Designing a minibinder for a spore coat protein U domain

The target is a spore coat protein U (SCPU) domain-containing protein from Pseudomonadota.

Target sequence: MKTRNHVQRSFKFALASALALGGLVIGADSQAAQATGTFAVGGTVAAACTIEGTPLAFGETINALGGNVDATSVLTATCTNGSPYTIGLNAGATPGATVTTRQMTHSNGTARLNYTLSTIASGGVNWDDIGGTTVAGDTGNGAGQLFTVYGRIPSGQTSAIAGVYSDTITATIDF

Starting binder sequence: SEAQLDALEAEFLARIDAIVEKKMESAQRIYQRHMDKIGDDDEKLVEFFSNKALQAIFVGPEGAAYFKEYMAKKAAIEAQ

This is the structural model for those sequences.
Amino acid sequence: MKTRNHVQRSFKFALASALALGGLVIGADSQAAQATGTFAVGGTVAAACTIEGTPLAFGETINALGGNVDATSVLTATCTNGSPYTIGLNAGATPGATVTTRQMTHSNGTARLNYTLSTIASGGVNWDDIGGTTVAGDTGNGAGQLFTVYGRIPSGQTSAIAGVYSDTITATIDF
Amino acid sequence: SEAQLDALEAEFLARIDAIVEKKMESAQRIYQRHMDKIGDDDEKLVEFFSNKALQAIFVGPEGAAYFKEYMAKKAAIEAQ
Repeated sequence: MKTRNHVQRSFKFALASALALGGLVIGADSQAAQATGTFAVGGTVAAACTIEGTPLAFGETINALGGNVDATSVLTATCTNGSPYTIGLNAGATPGATVTTRQMTHSNGTARLNYTLSTIASGGVNWDDIGGTTVAGDTGNGAGQLFTVYGRIPSGQTSAIAGVYSDTITATIDF
Repeated sequence: SEAQLDALEAEFLARIDAIVEKKMESAQRIYQRHMDKIGDDDEKLVEFFSNKALQAIFVGPEGAAYFKEYMAKKAAIEAQ
């Protein structure tokens, strides 16, 4: 059987029997009397999102006189099923940087190293901040959705000094 | 002409607004925030609708078709 093939059961059952006392009338006209009522039940599910990411590490042996240096990290967005959202990345913590001029700061506090963050591929479309045109996004499905952050240190930064460079990016999810 | 391009853009945006109006309120809010930031910047407008993620979220296949039509007509006017 591929599907339900039972139909509603309805029967009348009236039975009068003079048989044994305990087995008297079983065939009664028995249609269960049932009454139903309804009451409303309601509630609202609010949209909710979380965003978290892994560190993006360019490595410890960067040659600023060499070619481009690429690295990736992963953002995980978890949003209510059906809820649209976008993801922006800010300019970082380096004073004076913008989303198109992102810089890491040397541990000396003053030297800078340019880097880029892209949505699709290293050196590709710049990952803008919230409200920008080149942000990432999707529609939530109630589970974690992964977004690769494509980082690049462009070649040709001949004035970069040796040492440790860092920045902090704030990812914002707009829902 | 510039007047032709302005009329074409207005027609395109009216069609898109009709699509977005049917979306969830959160989608409408996010879309309007983007449009407010874009303002009169035609290059940013084209960049917004060229973003496949934003296209899918806010306008779907119908809006993608309107954008393709808009870009074709825009190119034809600019070639005159």

All structures and outcomes here are computed predictions, not laboratory measurements.

Problem 1. The starting binder is the first reference, the design to beat. What does M24S, in a binder loop, do? Solution. Predicted affinity rises sharply, and this candidate becomes the reference. Met24 only grazes target Gly82 and Pro84, and Ser24 grazes Pro84 alone. These contacts do not explain the gain, though a small side chain may suit the loop better.

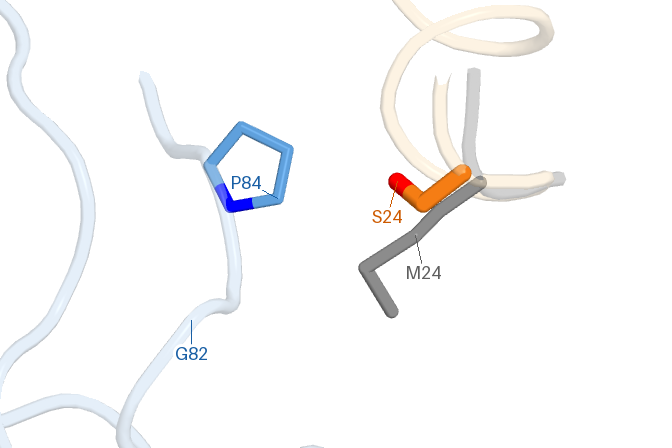
M24S beside target Gly82 and Pro84, with the old side chain gray, the new one orange and target residues blue. Only one of the repeated predictions is pictured each time, with dashes for its possible hydrogen bonds; the text follows the consensus of the predictions, so the two can differ.

Problem 2. How does I57R, in binder helix 4, fare? Solution. The predicted loss is large, and the reference stays. Ile57 rests against target Pro84, Gly137 and Asp138, whereas the candidate has no reliable bound arrangement. Despite the acidic Asp138, this patch seems to suit a compact nonpolar group better than a long, charged one.

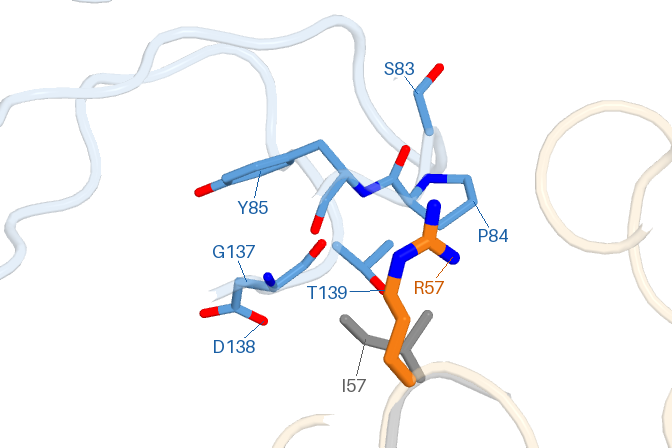
I57R overlaid on the reference pose, near target Pro84, Gly137 and Asp138.

Problem 3. What follows from I30A in binder helix 2? Solution. It is predicted to be very damaging and is dropped. Ile30 lies against target Asp174 and Phe175, and with alanine the binder cannot be placed with confidence. A lone methyl group probably leaves too much space unfilled.

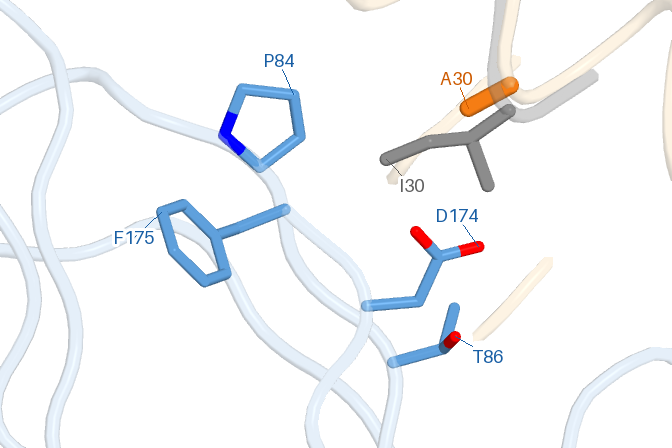
I30A overlaid on the reference pose, with target Pro84, Thr86, Asp174 and Phe175.

Problem 4. What about S24E/I30Q, in the binder's loop and helix 2? Solution. Predicted affinity falls, so the reference is unchanged. Glu24 merely brushes target Gly82 and Pro84. Gln30 keeps the packing on target Asp174 and Phe175 and adds a hydrogen bond to the Pro84 backbone. The contacts show no obvious cost. A longer side chain at 24 may be responsible, consistent with serine outperforming methionine, but neither change is isolated.

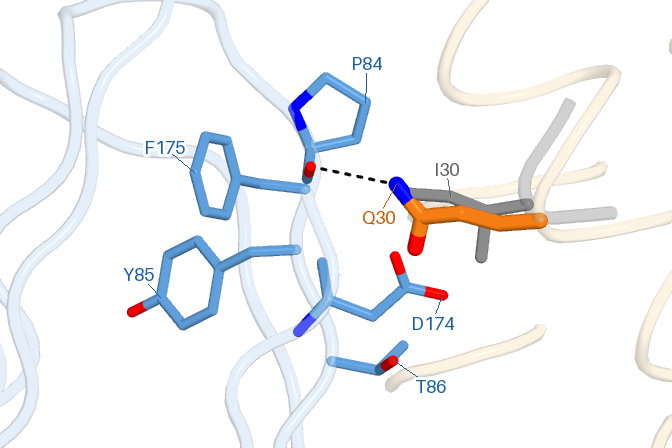
I30Q among target Pro84, Tyr85, Thr86, Asp174 and Phe175.

Problem 5. Does K44V, in binder helix 3, help or hurt? Solution. The predicted effect is strongly negative, and Lys44 stays. Lysine leans on target Thr133, which the shorter valine hardly reaches. Binder Ser26 gains packing on target Pro84, without rescuing the candidate. Lost reach and valine's low helix propensity are both plausible causes.

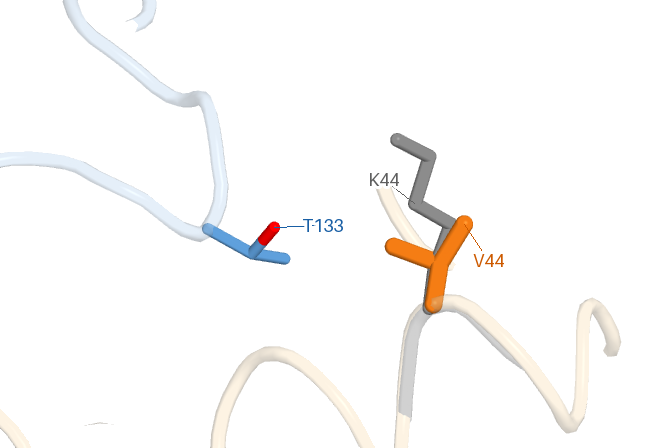
K44V next to target Thr133.

Problem 6. How does I30Q/H34V, both in binder helix 2, compare with the reference? Solution. It brings a predicted gain and becomes the new reference. Where Ile30 packs against target Asp174 and Phe175, Gln30 keeps the Asp174 contact and hydrogen-bonds to the Pro84 and Thr86 backbones and the Thr86 side chain. Val34 gives up His34's backbone bonds to target Gly131 and Gly132 but still covers Gly131. Binder Ser26 now bonds to the target's Phe175 backbone, and binder Arg33 settles against target Ile130 and Gly131. The new polar network may outweigh the lost bonds, but the credit belongs to the pair.

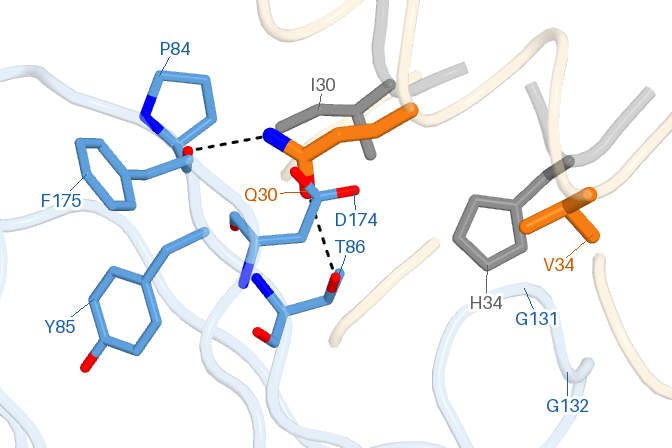
I30Q/H34V with target Pro84, Thr86, Gly131, Gly132, Asp174 and Phe175.

Problem 7. What is the effect of E47Q/N51T, in binder helix 3 and the following loop? Solution. Predicted affinity falls steeply, and the pair is discarded. Like Glu47, Gln47 bonds to target Thr133 and packs against Thr133 and Thr134. Asn51 bonds to the target backbone at both Thr133 and Val135, but Thr51 manages only Thr133. Binder Leu54 gains contact with Thr133, while binder Ser26 loses its bond to target Phe175. Threonine may be unable to bridge as the amide does, although removing the charge at 47 could also matter.

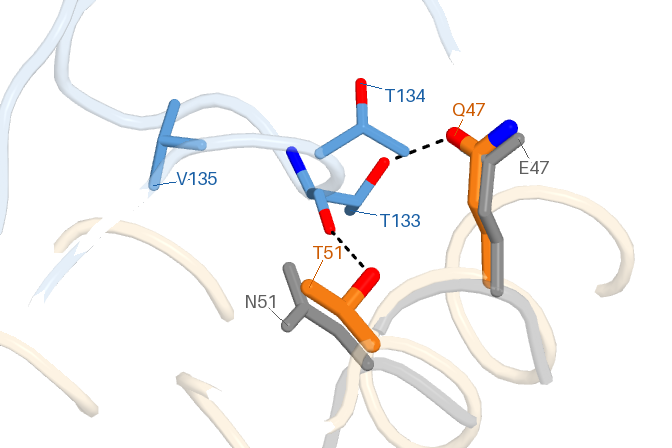
E47Q/N51T along target Thr133, Thr134 and Val135.

Problem 8. Binder helix 4 receives A53L/L54M. What happens? Solution. A large predicted loss leaves the reference in place. Ala53 scarcely meets target Gly137, whereas Leu53 presses on Ala136 and Gly137. Met54 preserves Leu54's contact with target Val135. However, binder Asn51 loses its Val135 backbone bond, and binder Ile57 comes off target Pro84. The new side chains may gain local contact by displacing their neighbors.

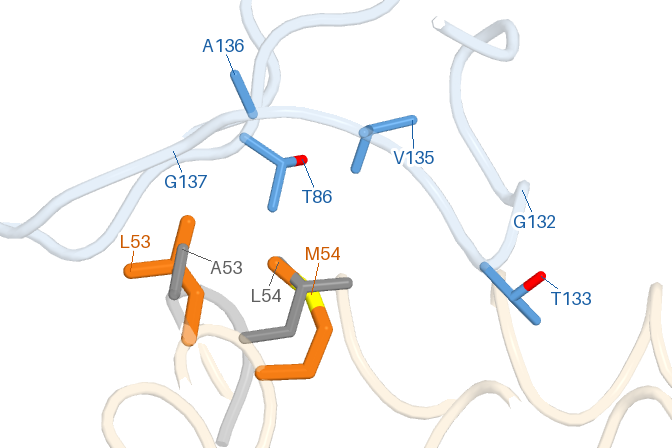
A53L/L54M facing target Val135, Ala136 and Gly137.

Problem 9. How does the binder respond to S26Y/Q30K in helix 2? Solution. The pair is predicted to be highly damaging and is not kept. In the reference, Ser26 bonds to the target's Phe175 backbone and Gln30 to target Pro84 and Thr86. No dependable pose emerges for the candidate. Tyrosine may crowd the site, and lysine's side chain cannot accept hydrogen bonds as glutamine's can, but their effects cannot be separated.

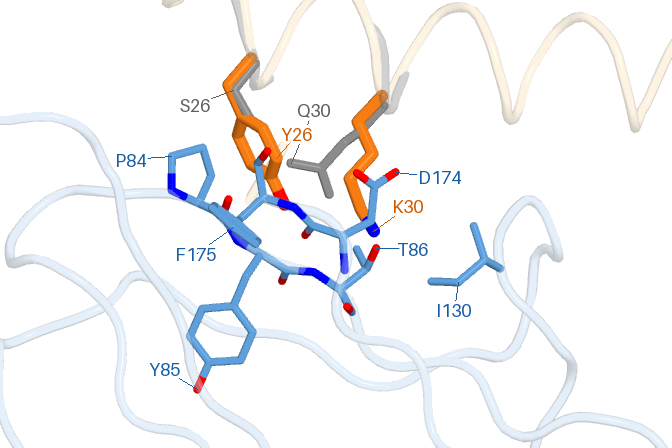
S26Y/Q30K overlaid on the reference pose, near target Pro84, Thr86, Asp174 and Phe175.

Problem 10. What does A27L do in binder helix 2? Solution. Predicted affinity falls markedly, so Ala27 remains. Leucine turns a glancing contact with target Pro84 into real packing, and binder Gln30 gains contact with target Phe175. Yet binder Ile57 loses its hold on Pro84, which suggests that bulk at 27 disturbs how the helices sit together on the target.

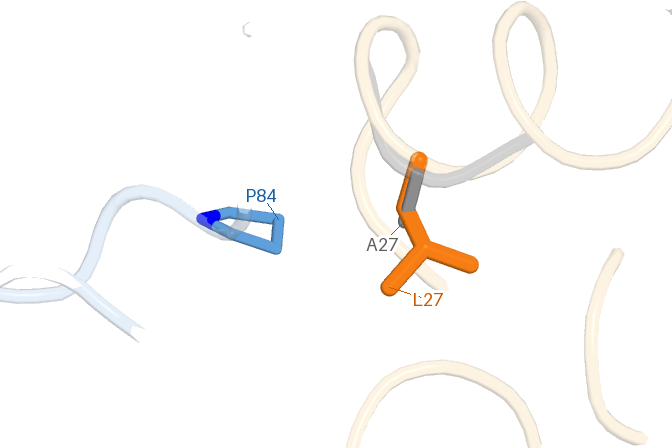
A27L beside target Pro84.

Problem 11. Consider K37L/K44Y, in binder helices 2 and 3. What is the outcome? Solution. The predicted effect is severely negative, and both lysines stay. Lys37 rests on target Gly131 and Lys44 on target Thr133, but the candidate's placement is too uncertain to assign contacts. Flexible side chains may fit this target loop better, though either change could be responsible.

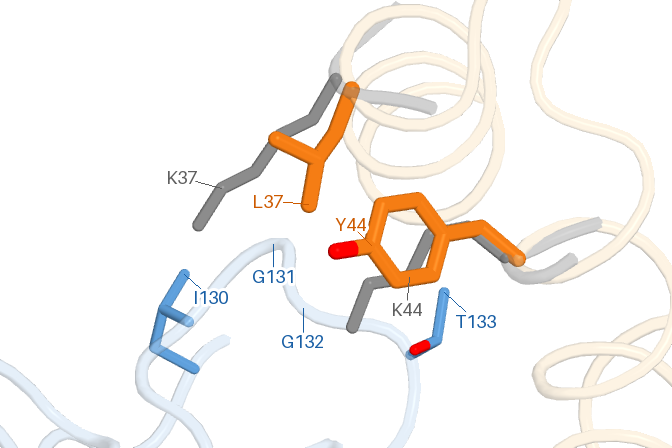
K37L/K44Y around target Ile130, Gly131, Gly132 and Thr133.

Problem 12. What results from A27V/I57R, in binder helices 2 and 4? Solution. The predicted loss is heavy, and the reference holds. Val27 lacks even alanine's light touch on target Pro84. Arg57 leaves isoleucine's patch at target Pro84, Gly137 and Asp138 to lie on Asp174 and Phe175, bonding to the latter's backbone. Binder Ser26 and Arg29 lose their bonds to that backbone, and Arg29 also loses its salt bridge to Asp174. Binder Ala53 and Leu54 pick up packing on target Gly137 and Thr133, respectively. The binder appears to shift into a less favorable position.

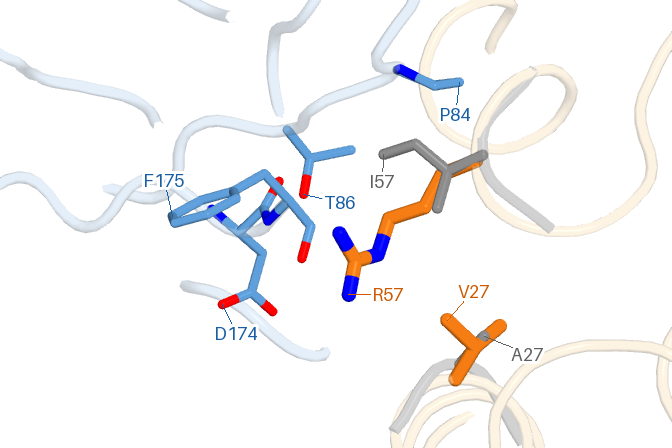
A27V/I57R with the reference laid onto the new pose, near target Pro84, Thr86, Asp174 and Phe175.

Problem 13. How does A27K, in binder helix 2, turn out? Solution. It is predicted to be very damaging and is set aside. Ala27 just skims target Pro84, and with lysine no convincing complex is modelled. Every larger residue tried here accompanies a loss, so limited room is a reasonable inference.

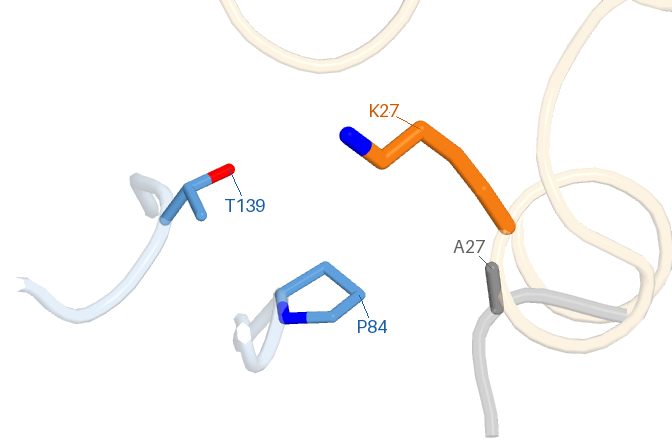
A27K near target Pro84 and Thr139.

Problem 14. Which way does Q30M, in binder helix 2, move the prediction? Solution. Predicted affinity falls, and Gln30 is retained. Methionine packs against target Pro84, Tyr85 and Asp174 but makes none of glutamine's bonds to Pro84 and Thr86. Binder Ser26 also loses its bond to target Phe175, and binder Ile57 its contact with Pro84. In this reference, hydrogen bonding at 30 seems worth more than extra nonpolar contact.

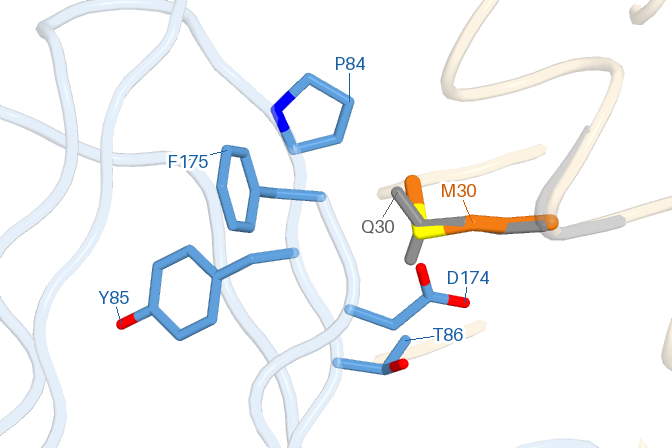
Q30M among target Pro84, Tyr85, Thr86, Asp174 and Phe175.

Problem 15. What comes of E47H/F58L, in binder helices 3 and 4? Solution. A large predicted loss rules the pair out. Glu47 bonds to target Thr133 and lies along Thr133 and Thr134, while Phe58 covers target Thr86. The candidate yields no trustworthy pose. Histidine may miss the bond, or leucine may cover Thr86 less well, and the pairing leaves this open.

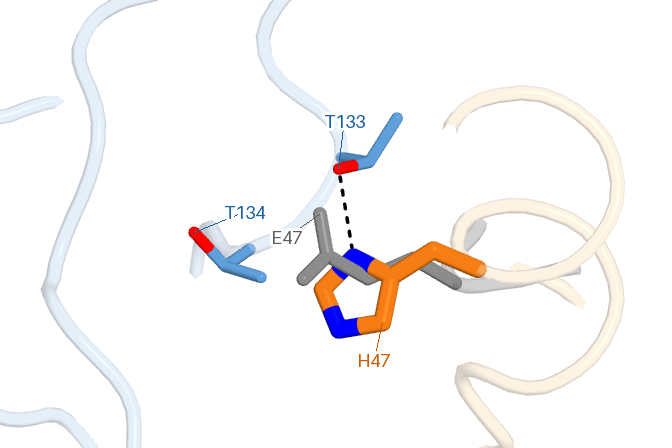
E47H beside target Thr133 and Thr134.

Problem 16. How does R29I/N51I, in binder helix 2 and the loop after helix 3, perform? Solution. The predicted effect is strongly negative, so neither change is carried forward. Arg29 forms a salt bridge with target Asp174 and bonds to the Phe175 backbone, while Asn51 bonds to the target backbone at Thr133 and Val135. Isoleucine side chains can make none of these links, which may be why the candidate finds no well-defined position.

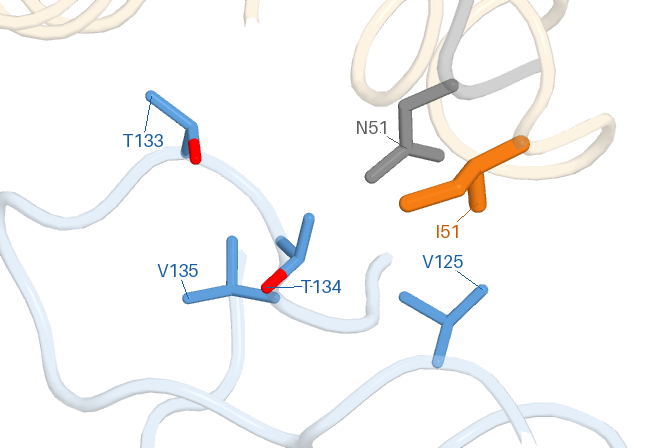
N51I near target Val125, Thr133, Thr134 and Val135.

Problem 17. What does E47N do in binder helix 3? Solution. Predicted affinity falls sharply, and Glu47 stays. Asn47 makes only faint contact with target Thr133 and Thr134, losing glutamate's packing and its Thr133 hydrogen bond. Binder Lys44 also slips off Thr133. Since glutamine keeps the contacts at 47, length probably matters, but that candidate also loses, so charge may count too.

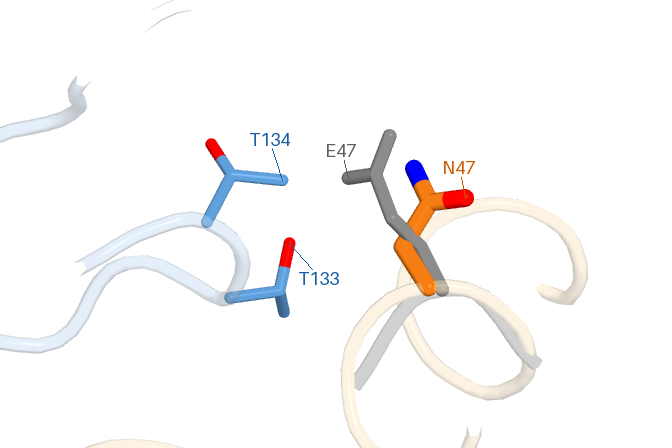
E47N alongside target Thr133 and Thr134.

The best design overall is candidate 6, which carries M24S/I30Q/H34V. It shows a large predicted gain over the start and has a confidently modelled interface.

Final binder sequence: SEAQLDALEAEFLARIDAIVEKKSESAQRQYQRVMDKIGDDDEKLVEFFSNKALQAIFVGPEGAAYFKEYMAKKAAIEAQ

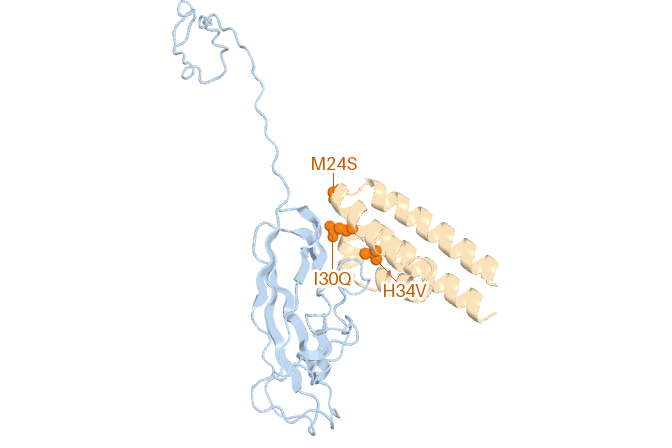
The whole final complex, with the target pale blue, the binder pale orange and side chains that differ from the start as orange spheres.

The predictions favor a binder that meets the target's C-terminal end and the nearby strand with polar side chains. Binder Arg29 and Arg33 pair with target Asp174, binder Ser26 and Arg29 bond to the target's Phe175 backbone, and binder Gln30, adopted together with Val34, bonds to target Pro84 and Thr86.

Along the target loop from Ile130 to Val135, they favor packing from binder Val34, Lys37, Ile38, Lys44, Phe48 and Leu54, with a long acidic side chain at 47 and a backbone-bridging amide at 51. Nonpolar binder Ile57 covers target Pro84, Gly137 and Asp138, and aromatic binder Phe58 covers target Thr86.

Small residues are favored at binder positions 24 and 27. The predictions argue against alanine or methionine at 30, shorter side chains at 44 or 47, arginine at 57, and added bulk that gains one contact at the expense of established ones.